Designing a minibinder against a thioredoxin family protein

A methionine on the face of a helix marks this site, offering a flexible, greasy side chain with charged residues close by. The target was a thioredoxin family protein from Actinomycetota, possibly one domain of it, and the binder was a 68-residue minibinder. All structures and binding outcomes here are computational predictions, and none comes from an assay.

Target: MRIDLLHVADCPNLVVSRDRVVMALGRAGAAATVHEREVTTPEEAERSGMSGSPTILIDGLDPFRGAGPSLTCRLYRSGDTVEGAPPLDALIEAFTR

Starting binder: QSMEQLVEMMEPSFSDEGNAVIKKVFKLLKAGKKLSKKELKAYLKKLPKKQAKRVKEFLDFLKAKAAA

The two are predicted to dock like this:
């Protein structure tokens, strides 16, 4: 399984997202290669599938259904709250499918 | 994945100070000690605020895994 962690320069949510990817892979027992990639132009966002920063791709597919190519901050719903990183429980679910 | 394997997997994500706190708390969890919210906060006080938040999320994750 290939995991891509796509982000913009100085993304404030990169570190938390990286933490959660590692935790979720360990919880799911999934063997994966994790690739971090900085995306800098709208054209790169379109080609890579980055729908705001950060975006997680599982074998090239966005499990959280992004709104389209974007270099802006991405928001993720976690119950009644919104945060800038994929929720851990949702990542675990996505990695166990 | 064992809790030991998870601690090893996360080690590159934290500073030496953060990993020292994780290892101390992990030893207590392995010994069956139930840490109160106050006790956990005391261990986290030694860390910069941003790292303390990340370490806390991981420790909560380990505690939930140990309880399951």
């Amino acid at each position: 399984m290939r995991i891509d962690l796509l982000h913009v320069a100085d993304c404030p949510n990169l570190v938390v997202s990286r933490d959660r990817v590692v935790m979720a892979l360990g919880r799911a027992g999934a063997a994966a290669t994790v690739h971090e990639r900085e995306v800098t132009t709208p054209e790169e966002a379109e080609r890579s599938g980055m729908s705001g920063s950060p975006t997680i791709l599982i074998d090239g597919l966005d499990p959280f259904r992004g709104a389209g190519p974007s270099l802006t901050c991405r928001l993720y719903r976690s119950g009644d709250t919104v945060e800038g990183a994929p929720p851990l429980d949702a990542l675990i679910e996505a990695f166990t499918r | 994945q064992s809790m030991e394997q998870l601690v090893e997997m996360m080690e590159p994500s934290f500073s030496d100070e953060g990993n020292a706190v994780i290892k101390k708390v992990f030893k207590l969890l392995k010994a069956g000690k139930k840490l109160s919210k106050k006790e956990l906060k005391a261990y986290l006080k030694k860390l910069p605020k941003k790292q303390a938040k990340r370490v806390k999320e991981f420790l909560d994750f380990l505690k939930a895994k140990a309880a399951a």

That methionine, target M23, initially met M10 from the binder's first helix and E57, F58 and F61 from its fourth. Binder R54 and E57 formed salt bridges with target D19 and R20, respectively. Each variant was compared with the reference, the best design up to that point. Swaps always refer to binder residues.

1. F14→L changed a loop residue with no steady hold on the target. For binding, the swap was predicted to be strongly detrimental. The variant could not be placed reliably on the target. Contacts do not explain this, though the ring may have supported the binder's own fold.

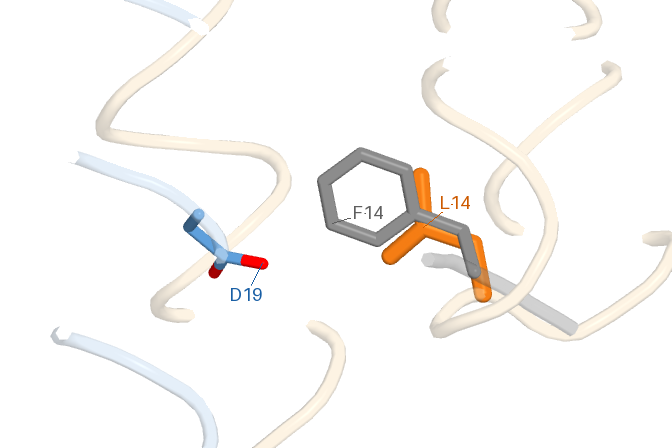
F14→L laid onto the earlier pose near target D19, with the old side chain gray, the new one orange and target residues blue. Dashes in these pictures mark polar contacts in a single prediction; a bond that most other predictions lack is treated as absent in the text.

2. L6→P and F58→L changed residues that rested on target G26 and M23, respectively. Their predicted effect on binding, judged against the reference, was a large reduction. No dependable pose emerged. Proline tends to break helices and leucine offers less surface than phenylalanine, so either could have been responsible.

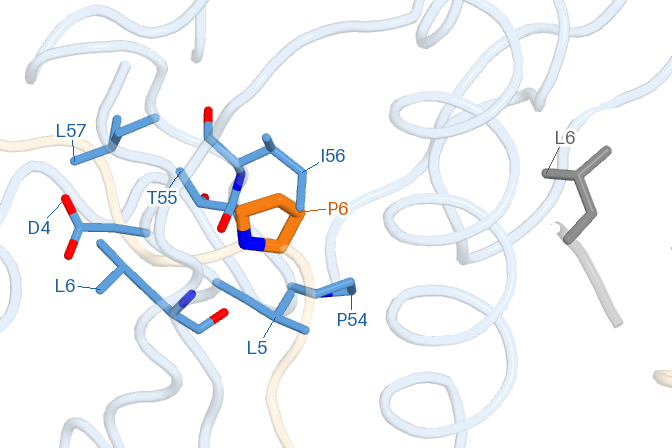
L6→P laid onto the earlier pose, with target D4, L5, L6 and P54 to L57 drawn.

3. S13→M replaced a serine that grazed target D19, while L40→E changed a third-helix residue with no lasting target contact. The variant was modelled as a much worse binder than the reference. Its placement was uncertain. Methionine may have crowded a polar spot, or the new charge may have disturbed the binder's core.

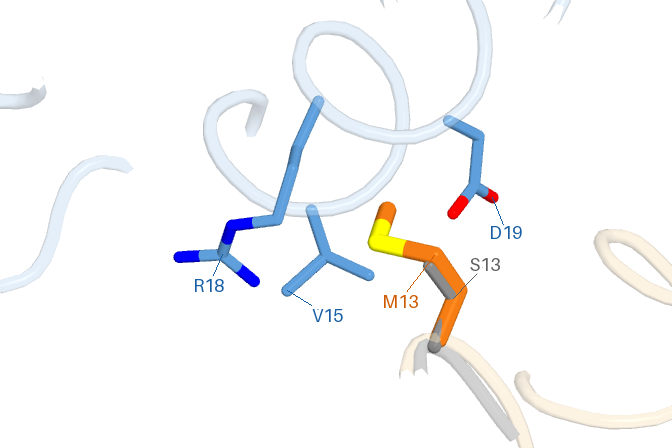
S13→M laid onto the earlier pose beside target V15, R18 and D19.

4. R54→V removed the arginine that lay against target V15 and paired with D19. Against the reference, it was predicted to leave a far poorer binder, with no trustworthy pose. Arginine probably suited this spot because its long stem could cover a valine while its charged tip reached an aspartate. Valine has neither the reach nor the charge.

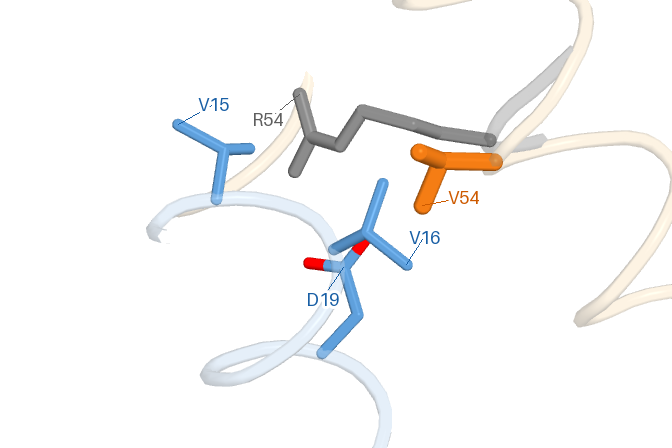
R54→V laid onto the earlier pose near target V15, V16 and D19.

5. F61→W enlarged the ring that touched target M23, R27 and L88. Think of this swap as a major downgrade to predicted binding. The complex had no convincing arrangement. Phenylalanine seems to have fitted closely between the methionine and arginine, where a different shape was hard to accommodate.

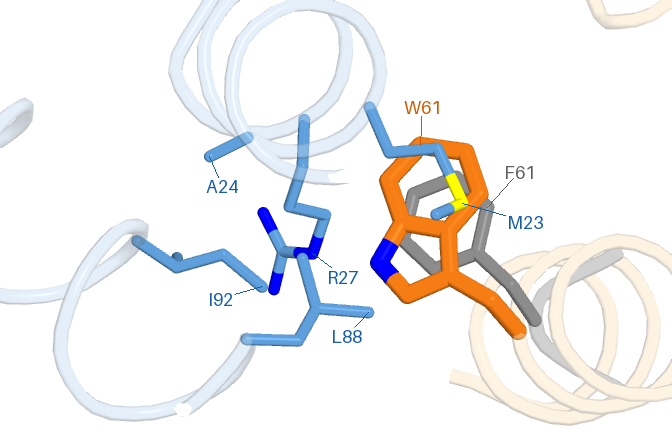
F61→W laid onto the earlier pose among target M23, R27 and L88.

6. Q1→A and L6→W changed residues that both leaned on target G26. With these swaps came much looser predicted binding, and the pose became unreliable. Glycine leaves a shallow patch that leucine could cover, and tryptophan may have fitted it badly, although the loss of glutamine could also have mattered.

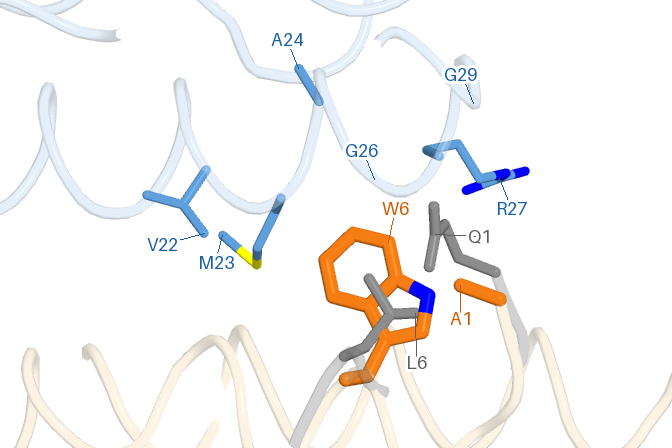
L6→W and Q1→A, with target V22, M23, G26 and R27 among the residues drawn.

7. L6→S and F61→E replaced the leucine over target G26 and the ring against M23, R27 and L88. For binding, the pair was computed to be severely detrimental. No clear pose was found. Glutamate might have paired with R27, but both swaps removed nonpolar surface, which plausibly cost more.

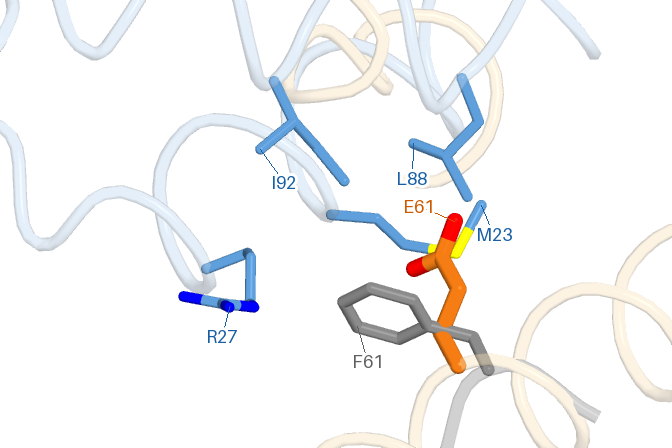
F61→E laid onto the earlier pose near target M23, R27 and L88.

8. L6→Q and F61→Y revisited the same contacts, over target G26 and beside M23, R27 and L88. The predicted effect on binding was a steep reduction from the reference, with no credible placement. Both swaps roughly kept the size while adding a polar group that may have lacked a partner. Their separate effects remained unknown.

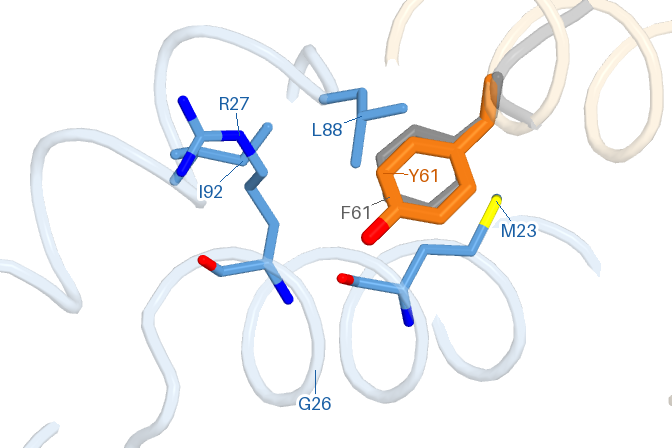
F61→Y laid onto the earlier pose near target M23, G26, R27 and L88.

9. M10→A shortened a side chain spanning target D19, V22 and M23, and E11→A changed a neighbor with no steady target contact. The variant was predicted to be a better binder and became the reference. A10 touched only V22, A11 stayed off the target, and the pose shifted. Binder Q1 now lay against target A31, with a backbone-to-backbone hydrogen bond to A30 and a hydrogen bond to the backbone of A32. Binder E57 lost its salt bridge to R20, and F61 left L88. Trimming the methionine may have let the helices settle differently, and alanine favors helices, but neither swap was tested alone.

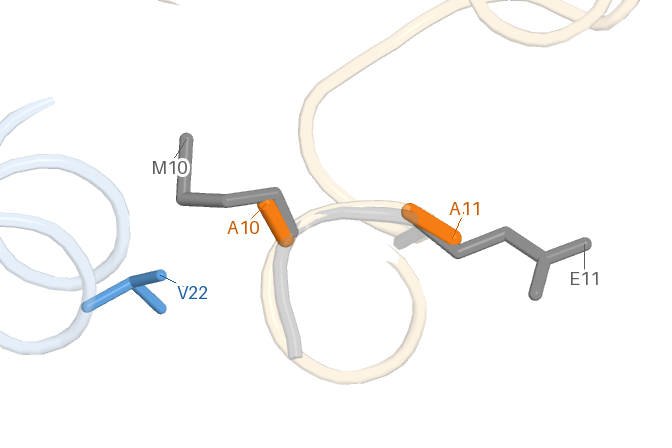
M10→A and E11→A near target V22, with the old binder laid onto the new pose.

10. L6→Y changed a leucine that now covered target V22 as well as G26. Against the new reference, it was predicted to leave a much poorer binder. The variant found no secure pose. This swap isolated position 6 and suggested that the shallow patch suited leucine's compact, nonpolar shape.

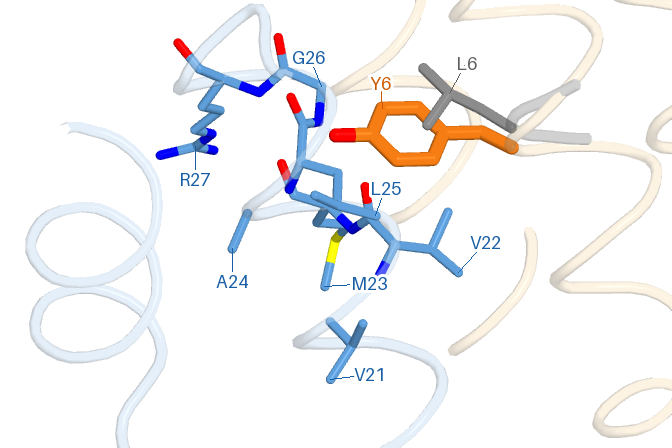
L6→Y laid onto the earlier pose along target V21 to R27.

11. P12→Q replaced a proline resting on target R18, and S13→L replaced a serine now hydrogen-bonded to R18 and D19. Think of the pair as a substantial downgrade to modelled binding. No reliable complex resulted. Leucine, like the earlier methionine, could not replace the serine's hydroxyl, though losing proline may also have altered the helix end.

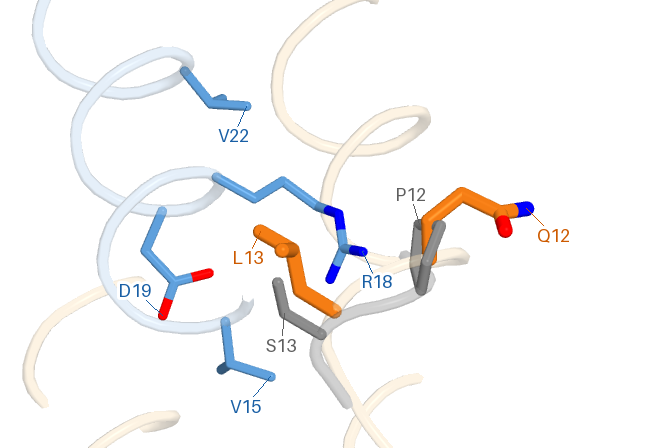
S13→L and P12→Q laid onto the earlier pose near target V15, R18, D19 and V22.

12. A64→E changed a fourth-helix alanine that had no consistent target contact. Introducing it gave tighter predicted binding, and the variant became the reference. E64 formed a salt bridge with target R27. Glutamate probably helped by reaching a positive charge at the rim while leaving the nonpolar center intact.

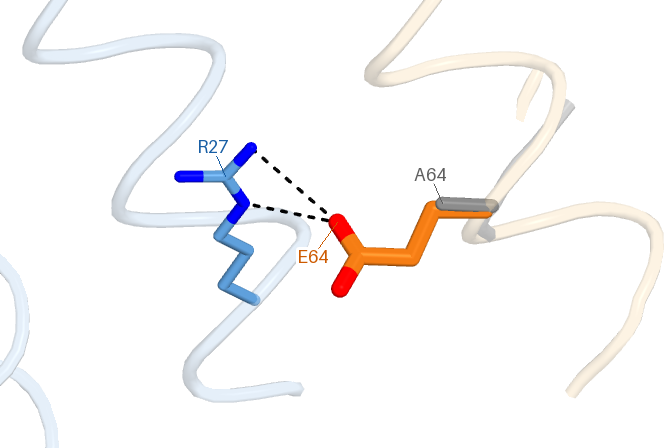
A64→E beside target R27.

13. M9→V changed a residue touching target V22 and V34, and F58→I changed one touching V22 and M23. For binding, these swaps were predicted to be highly detrimental. The binder's position became uncertain. Both new side chains were smaller and branched near the backbone, so they may have left gaps or weakened their helices.

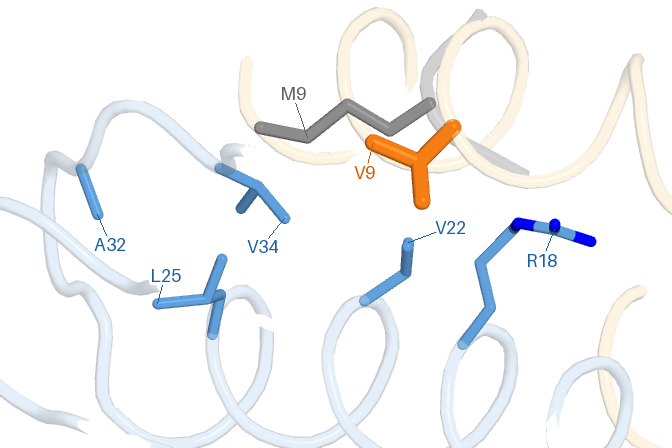
M9→V laid onto the earlier pose near target V22, L25 and V34.

14. Q51→E and V55→A changed fourth-helix residues that made no steady contact with the target. Their computed effect on binding, judged against the reference, was an improvement, and both were carried forward. Neither new residue engaged the target, so contacts offer no explanation. A more stable helix is one possibility.

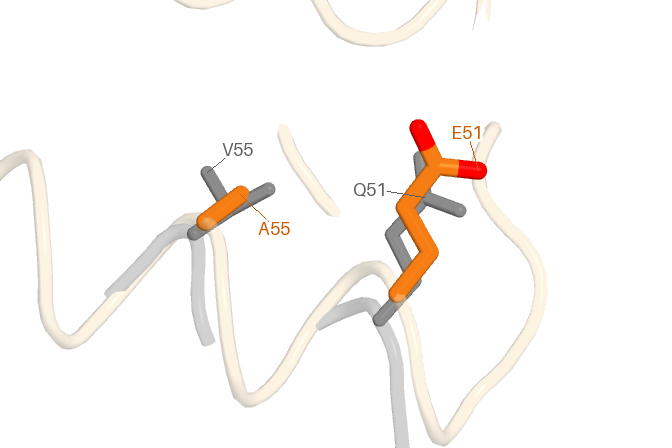
Q51→E and V55→A, with no target residue close enough to be drawn.

15. F14→E changed the loop residue that now brushed target D19, and F61→I changed the ring lying across M23, G26 and R27. The variant was predicted to be a far worse binder than the reference and lacked a dependable pose. Glutamate may have repelled D19, but the earlier leucine result suggested that F14's ring itself mattered. Isoleucine may also have fitted poorly in place of F61.

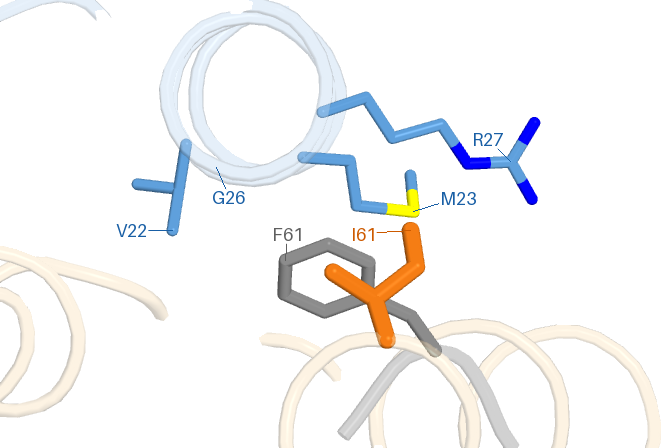
F61→I with target V22, M23, G26 and R27.

16. L6→Y was tried on the updated reference, where the leucine still covered target V22 and G26. It was predicted to leave a much poorer binder, again without a reliable pose. The changes in the fourth helix had apparently not made this patch any more suitable for tyrosine.

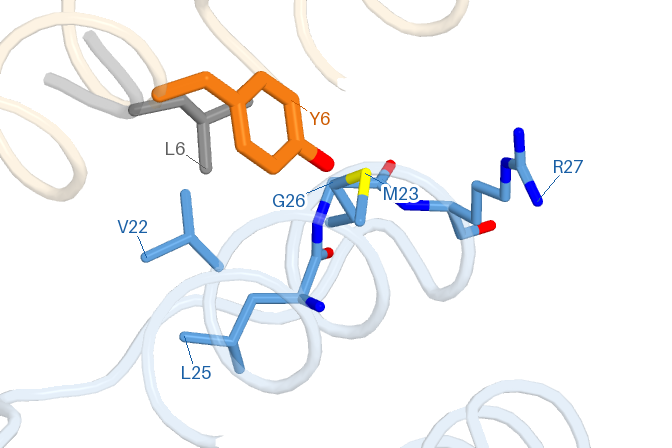
L6→Y laid onto the earlier pose near target V22, M23 and L25 to R27.

The best design was variant 14, carrying M10→A, E11→A, Q51→E, V55→A and A64→E. It was predicted to bind far better than the start, with a confidently modelled interface.

Final binder: QSMEQLVEMAAPSFSDEGNAVIKKVFKLLKAGKKLSKKELKAYLKKLPKKEAKRAKEFLDFLKEKAAA

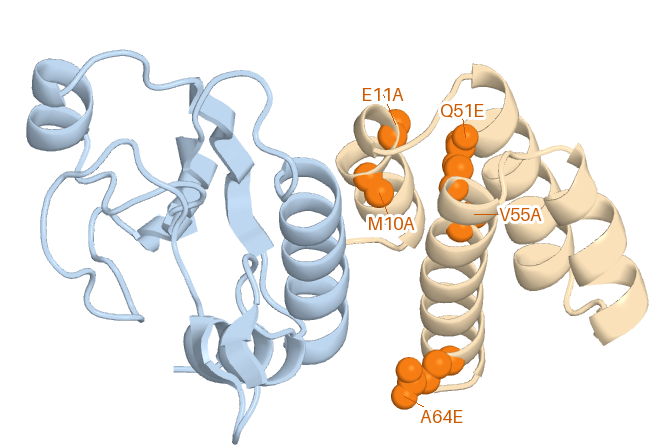
The whole final complex, with the target pale blue, the binder pale orange and side chains that differ from the start shown as orange spheres.

The predictions favor close nonpolar coverage of target V22, M23 and G26. On the binder, that meant leucine at 6, methionine at 9, a small alanine at 10, and phenylalanines at 58 and 61, with E57 also lying against M23. The evidence was most direct for L6 and F61, since positions 9, 10 and 58 changed only in paired swaps.

Around that center, the predictions favor matching polar partners: binder R54 for target D19, E64 for R27, and a small hydrogen-bonding S13 for R18 and D19, with P12 against R18. At the edges of the final model, binder Q1 and K65 hydrogen-bonded to the target backbone at A32 and G26, respectively. The predictions argue against bulkier rings or polar groups at 6 and 61, bulky nonpolar residues at 13, shortening R54 to valine, and replacing F14, which mattered despite having so little contact with the target.